Biochemist: The target is a phage tail protein from Streptobacillus.

Target sequence: MSNYMGWILTNEGRNLLSRAIAHETKINFTKFKIGAGFNNGDDKTLTELIDFKNEFPVNSYTTKNDGIVEFIFVVSNRDESGSSIINEGFKIKEMGIFAQDDTGKEIMYAYNKGEEGDYLPAYNGKNAIDIVQKCIIVVDQQADLNIKIDSSLTYLTVEAFENYKKGIRFATFEEIWQEV

Starting binder: GKRITYLLGMKDVKGLSEAEVVESANEGIDAADSFVREILKLKGIKNAKVTAFAIWDKDEDKLYIFVTIDIN

Computed backbone of the complex, before any changes:
């Protein structure tokens, strides 16, 4: 199982958070990026990933009373349109959560890295693999938040997946035969 | 068009390396894909897109094997 070192708020993220606490702007969380790089310097100073590979929208989220936001991202080696097909497998050694202020200025809010990283294999036209990535980020309860949700790039939403898990039932030959 | 999604399998991957999990996912995807395509072939359905995929739930150490069928 891959080990990641933990989410670190960047300097730009801290600035945005401070302005959101002061009610000068909302934090508009927009996307999640994955990469194969690994920062050897001070993570707080980063503004982008070291070796960007792909990006994904927020699939879903939950806010907690203690100022915690739990994001769920679906990392995939293909998209439904085929326009973002991963042609070469790589280790996901770094991740970034991105946000905008109300003027649309986008920054990397938080960064995470791991020396081993999860392997994402190349898509060969058949081997579609999704990894559900749960990301827990602390944000002050006083900060104004906005989170843009887009689950259209996956065949199955996280909510639907959790529903399948509640009452696991495998489709049968007969069921598929009758429905197709 | 019509889109239908089926859960076809679940695999316990506790204790497997990442490479072993990926190989297990590939095996499940291939099996699910073949199973559905056989049904479509027997029923004479030629206008369908079959997409088998795996979801790796790392909290549970489980792989879930799905197939989505798009029929025109």
């Amino acid at each position: 199982m891959s080990n990641y070192m933990g989410w670190i708020l960047t300097n730009e993220g801290r600035n945005l958070l401070s302005r959101a606490i002061a009610h000068e702007t909302k934090i508009n969380f927009t996307k999640f990026k994955i990469g194969a790089g690994f920062n050897n310097g001070d993570d707080k100073t980063l503004t982008e990933l070291i070796d960007f590979k792909n990006e994904f929208p927020v699939n879903s989220y939950t806010t907690k009373n203690d100022g915690i936001v739990e994001f769920i991202f679906v990392v995939s080696n293909r998209d439904e349109s085929g326009s973002s097909i991963i042609n070469e497998g790589f280790k996901i050694k770094e991740m970034g959560i991105f946000a905008q202020d109300d003027t649309g200025k986008e920054i990397m809010y938080a960064y995470n890295k791991g020396e081993e990283g999860d392997y994402l294999p190349a898509y060969n036209g058949k081997n579609a693999i999704d990894i559900v990535q749960k990301c827990i980020i602390v944000v002050d309860q006083q900060a104004d938040l906005n989170i843009k949700i887009d689950s259209s790039l996956t065949y199955l939403t996280v909510e639907a997946f959790e529903n399948y898990k509640k009452g696991i039932r495998f489709a049968t030959f007969e069921e598929i035969w009758q429905e197709v | 068009g019509k889109r239908i999604t089926y859960l076809l399998g679940m695999k316990d991957v506790k204790g497997l390396s990442e490479a072993e999990v990926v190989e297990s996912a590939n095996e499940g995807i291939d099996a699910a894909d073949s199973f559905v395509r056989e049904i479509l072939k027997l029923k004479g359905i030629k206008n369908a897109k079959v997409t088998a995929f795996a979801i790796w739930d790392k909290d549970e150490d489980k792989l879930y094997i799905f197939v989505t069928i798009d029929i025109n």

Structural biologist: All the structures and binding outcomes here are computed predictions, not laboratory measurements.

Biochemist: Do the binder substitutions p.Ile4Asn and p.Val22Asp together improve or spoil binding?

Structural biologist: Neither, in the predictions. On the first strand, Asn4 only grazes target Glu179, which isoleucine rests against. On the helix, Asp22 keeps valine's contact with target Pro121. Both sites appear to tolerate polar residues. The starting binder remains our template, the best design so far.

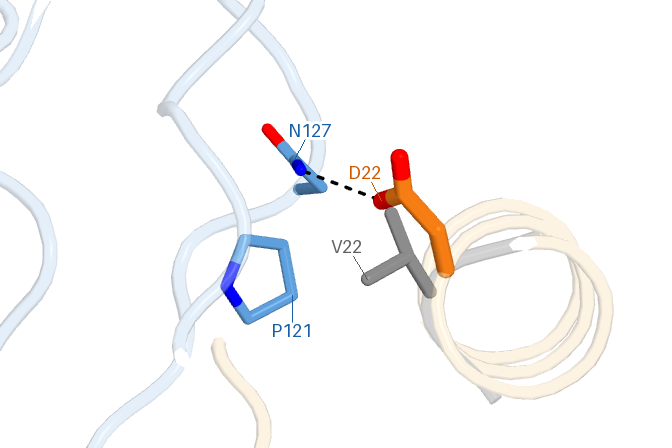
The p.Val22Asp site near target Pro121 and Asn127, with the old binder overlaid on the new pose, the old side chain gray, the new one orange and target residues blue. These views use one predicted model apiece and draw its polar contacts as dashes; only those that persist from model to model count as bonds in the text.

Biochemist: Any binding benefit from p.Phe53Asp?

Structural biologist: None, it's a severe predicted liability. In the template, Phe53 on the second strand lies against target Ala128 and Tyr155. With aspartate, no reliable complex emerges, plausibly because a short, charged group suits that nonpolar surface poorly.

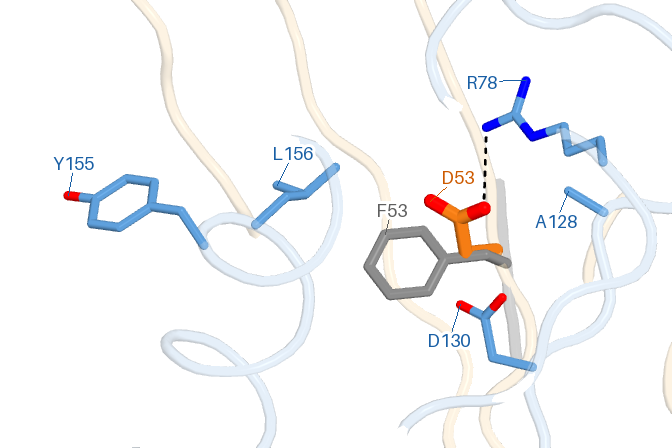
The p.Phe53Asp site with target Ala128, Asp130, Tyr155 and Leu156.

Biochemist: Would p.Tyr6Leu with p.Lys43Leu be a gain or a loss?

Structural biologist: A large predicted loss, with no convincing bound arrangement. Binder Tyr6 nestles against target Ala171, Glu175, Ile176 and Glu179, hydrogen-bonding to the last. Binder Lys43, on the helix, bonds to the backbone of target Trp177 and Val180. Leucine side chains cannot make such bonds, though either substitution could be responsible.

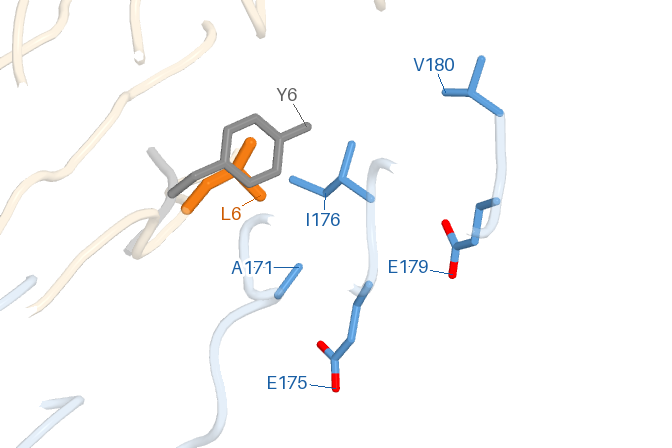
The p.Tyr6Leu site with target Ala171, Glu175, Ile176 and Glu179.

Biochemist: What would you expect p.Arg3Val to do to binding strength?

Structural biologist: Probably nothing, as modelled. Arg3 on the first strand leans on target Tyr155, while valine finds no lasting partner. That contact seems dispensable, and the template stays.

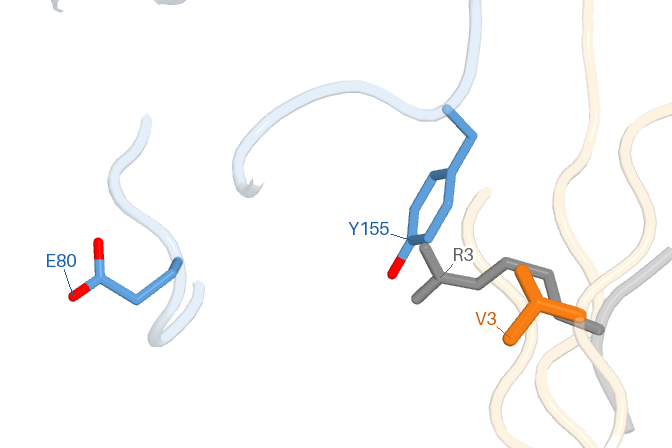
The p.Arg3Val site with target Glu80 and Tyr155.

Biochemist: Does p.Lys43Glu tend to improve or spoil binding?

Structural biologist: It's predicted to spoil it badly, leaving no dependable pose. The binder's lysine lies along target Trp177 and bonds to backbone at the end of the target's last helix. Carbonyl oxygens exposed at such an end favor a positive hydrogen-bond donor, so I infer that glutamate both loses the bonds and is repelled.

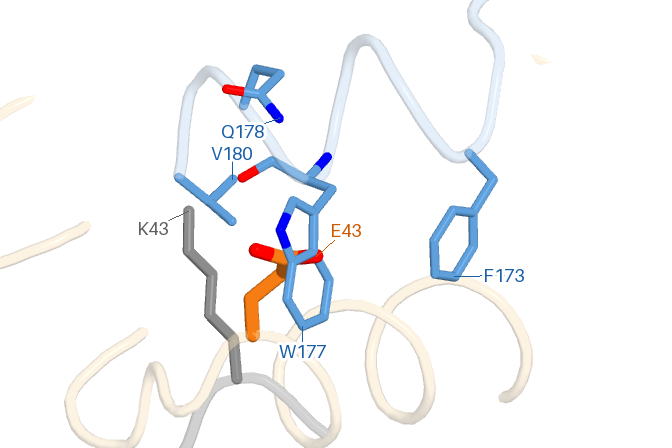
The p.Lys43Glu variant overlaid on the template's pose, with target Trp177, Gln178 and Val180.

Biochemist: Any benefit from p.Ala19Glu with p.Trp56Tyr?

Structural biologist: Yes, a predicted benefit, and both enter the template. On the helix, Glu19 forms a salt bridge to target Lys91, where alanine has no stable contact. Binder Glu18 gives up that bridge and sits near target Glu116 and Asp118. On the second strand, Tyr56 keeps the backbone bond to target Asp130, adds one to Val132 and touches Ile131. Either charge pairing or longer strand pairing could account for the gain.

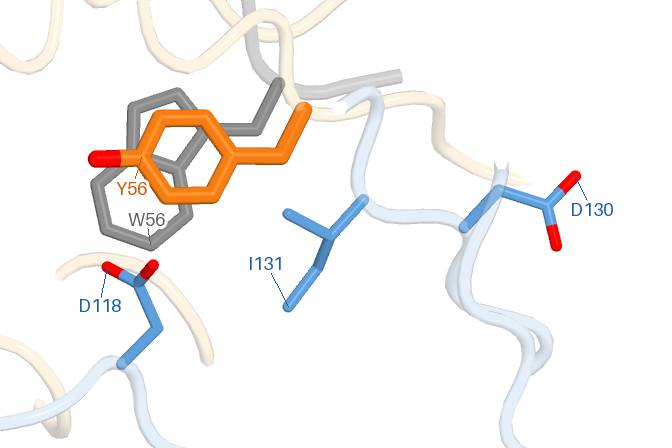
The p.Trp56Tyr site with target Asp118, Asp130 and Ile131.

Biochemist: Would p.Asp59Glu with p.Phe66His be a gain or a loss?

Structural biologist: A predicted loss, although loop residue Glu59 adds a salt bridge to its target neighbor, Lys134. On the third strand, His66 loses phenylalanine's contacts with target Leu156, Phe161 and Tyr164, and binder Thr5 loses its backbone bond to that tyrosine. Polar histidine may suit this hydrophobic patch poorly, but the trial doesn't isolate it.

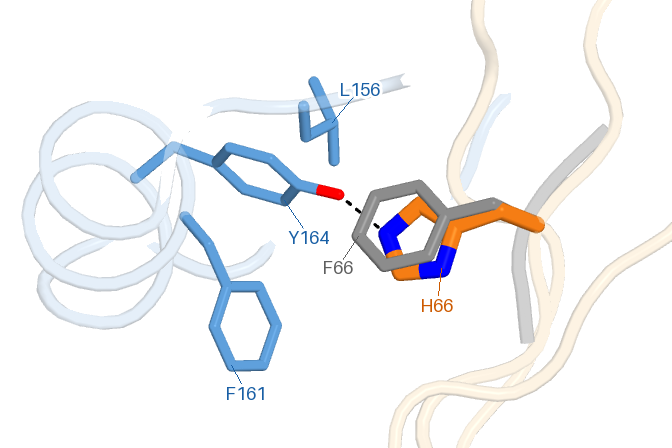
The p.Phe66His site with target Leu156, Phe161 and Tyr164.

Biochemist: What should p.Leu42Phe with p.Lys43Leu do to binding strength?

Structural biologist: I'd expect them to weaken it greatly, as no credible complex is predicted. Template Leu42 sits against target Phe173 and Trp177, where phenylalanine might be crowded. My stronger suspicion is the loss of binder Lys43's hydrogen bonds, since every variant lacking that lysine fares badly.

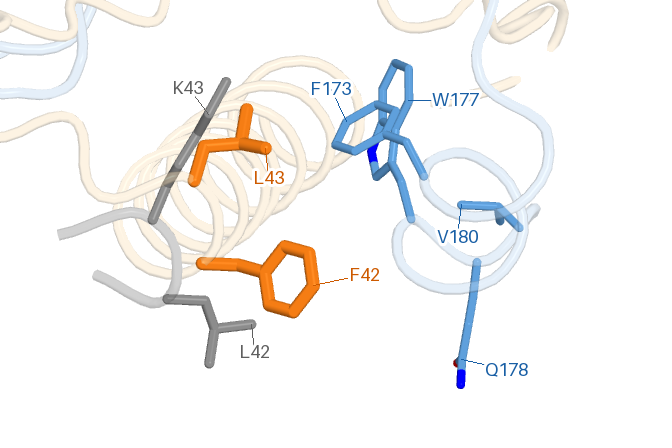
The p.Lys43Leu and p.Leu42Phe sites with target Phe173, Trp177 and Val180.

Biochemist: Does p.Glu18Ser improve or spoil binding?

Structural biologist: It's predicted to improve it, and joins the template. The binder's glutamate hydrogen-bonds to target Asn3 but lies close to the negative charge of target Glu116. Serine stays against target Asp118 and Tyr119 and bonds to the latter's backbone. A small, neutral hydroxyl probably suits this acidic neighborhood better.

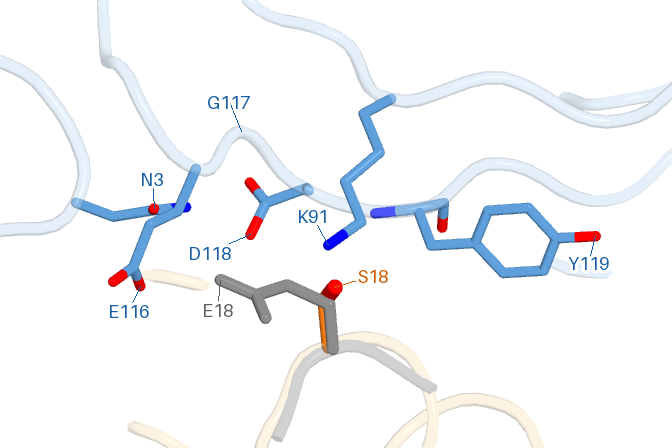
The p.Glu18Ser site with target Asn3, Glu116, Asp118 and Tyr119.

Biochemist: Any benefit from p.Ala25Ile?

Structural biologist: None, it's a predicted liability. Both side chains touch target Ile129 from the binder's helix, so the contacts don't explain it. Isoleucine's bulk or lower helix preference might matter.

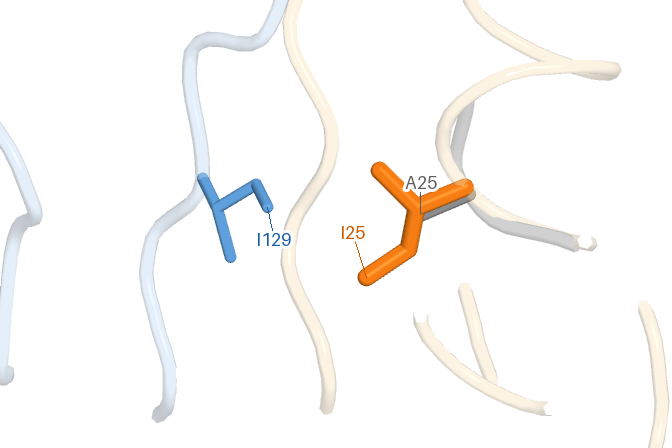
The p.Ala25Ile site with target Ile129.

Biochemist: Is p.Leu40Ile with p.Phe66Leu a gain or a loss?

Structural biologist: Neither, as computed, so the template stands. Binder Ile40 keeps leucine's contact with target Val180. Binder Leu66 loses the ring's contacts with target Leu156, Phe161 and Tyr164, just as histidine does. Losing that packing is therefore unlikely to explain the histidine variant's decline by itself.

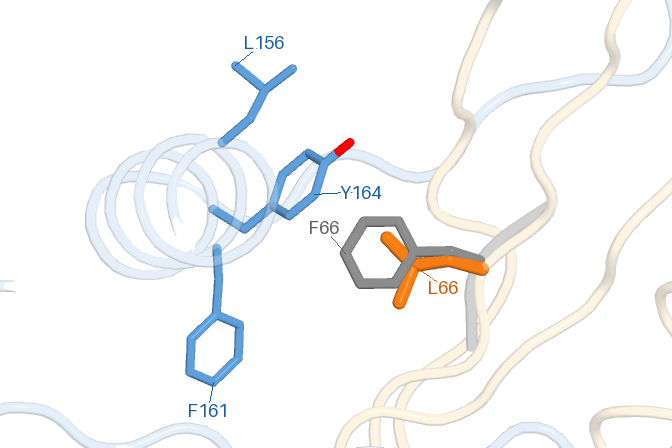
The p.Phe66Leu site with target Leu156, Phe161 and Tyr164.

Biochemist: What would you expect from p.Ile55Arg with p.Tyr56Leu?

Structural biologist: Probably no change in predicted strength. Binder Arg55 retains isoleucine's contacts with target Val132 and Phe161, adding a salt bridge to Asp130 and hydrogen bonds to Thr154 and the Leu156 backbone. Binder Leu56 preserves the strand pairing. The cost of stripping water from arginine may offset its new bonds. Neither substitution is kept.

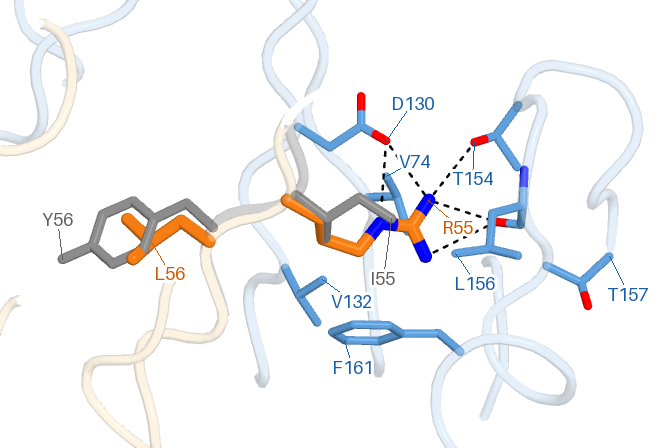
The p.Ile55Arg and p.Tyr56Leu sites with target Asp130, Val132, Thr154, Leu156 and Phe161.

Biochemist: Do p.Phe53Leu and p.Lys58Gly improve or spoil binding?

Structural biologist: They seem to do neither in the model, so the template holds. Binder Leu53 still touches target Ala128, trading Tyr155 and Leu156 for Ile129 and Asp130. In the binder's loop, Gly58 loses lysine's salt bridge to target Asp118 and backbone bond to Val132. A new bridge from binder Asp30 to target Lys126 may compensate.

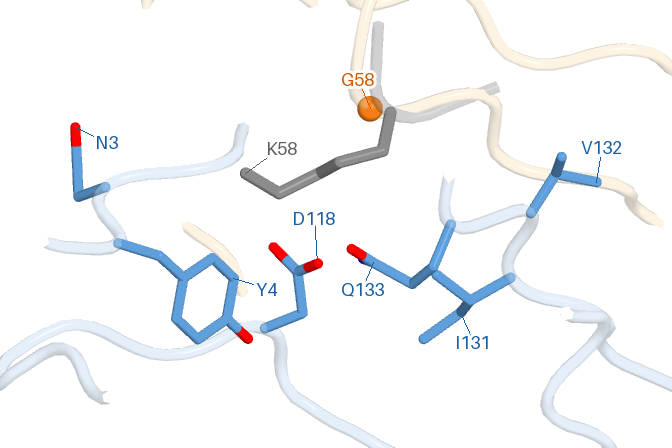
The p.Lys58Gly site with target Asp118, Ile131, Val132 and Gln133.

Biochemist: Any benefit from p.Thr5Arg with p.Leu42Met?

Structural biologist: No predicted benefit or harm, and neither is carried forward. Binder Arg5 exchanges the bond to target Tyr164 for one to the Tyr155 backbone, and touches target Leu156. Binder Met42 stays against target Trp177 and also reaches Phe173, consistent with one hydrophobic side chain standing in for another.

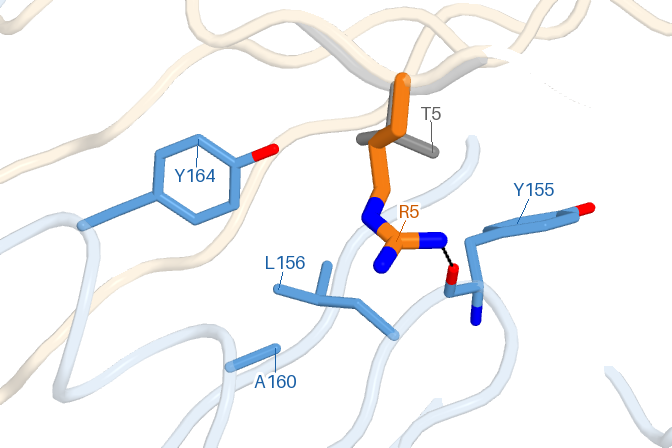
The p.Thr5Arg site with target Tyr155, Leu156 and Tyr164.

Biochemist: Would p.Leu7Met with p.Ile29Trp be a gain or a loss?

Structural biologist: A predicted loss. Binder Met7 keeps leucine's contacts with target Tyr164, Phe170 and Ala171, and adds Ile168. Binder Trp29 adds target Lys126 to Asn127. However, binder Tyr6 loses touch with target Glu175, and binder Ala25 with target Ile129. Either replacement may be nudging the surfaces out of fit.

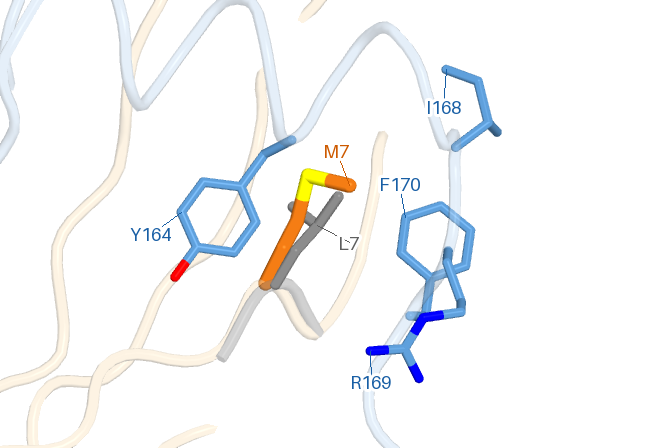
The p.Leu7Met site with target Tyr164, Ile168 and Phe170.

Biochemist: What should p.Tyr56Trp with p.Tyr64Trp do to binding strength?

Structural biologist: Probably strengthen it, according to the prediction, so both enter the template. Binder Trp56, the starting residue again, keeps the backbone bonds to target Asp130 and Val132 and reaches Asp118 as well as Ile131. On the third strand, Trp64 adds target Ile168 to tyrosine's partners, Phe161 and Lys165. The larger rings may cover the surface better, though neither can be credited separately.

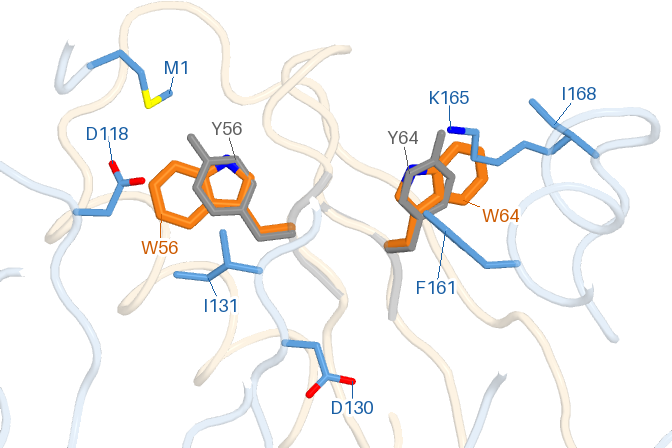
The p.Tyr56Trp and p.Tyr64Trp sites with target Asp118, Ile131, Phe161, Lys165 and Ile168.

Biochemist: Which design ranks best overall?

Structural biologist: That template, which is predicted to bind far better than the start. It differs by p.Glu18Ser, p.Ala19Glu and p.Tyr64Trp.

Its sequence: GKRITYLLGMKDVKGLSSEEVVESANEGIDAADSFVREILKLKGIKNAKVTAFAIWDKDEDKLWIFVTIDIN

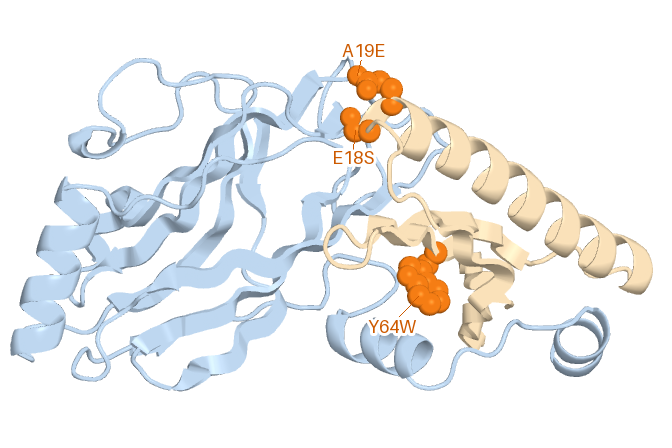
The whole final complex, with the target pale blue, the binder pale orange and side chains that differ from the start as orange spheres.

Biochemist: So what does this target want from a binder?

Structural biologist: The predictions favor lysine at binder position 43, bonding to the end of the target's last helix, and a hydrophobic residue at 53. In the best model, binder Tyr6, Leu7, Phe35, Ile39 and Leu42 cover the target's aromatic-rich C-terminal region. The binder's second strand pairs with target Asp130 and Val132 through backbone bonds, which persist with tryptophan, tyrosine or leucine at 56.

They also favor small, neutral Ser18 beside the target's acidic patch. With support only from paired substitutions, they favor binder Glu19 opposite target Lys91, and tryptophans at binder positions 56 and 64.

They argue against acidic residues at binder positions 18, 43 and 53, and isoleucine at 25. Leucine at 43, histidine at 66 and the Met7 and Trp29 combination are suspect too. Extra contacts alone don't ensure better predicted binding.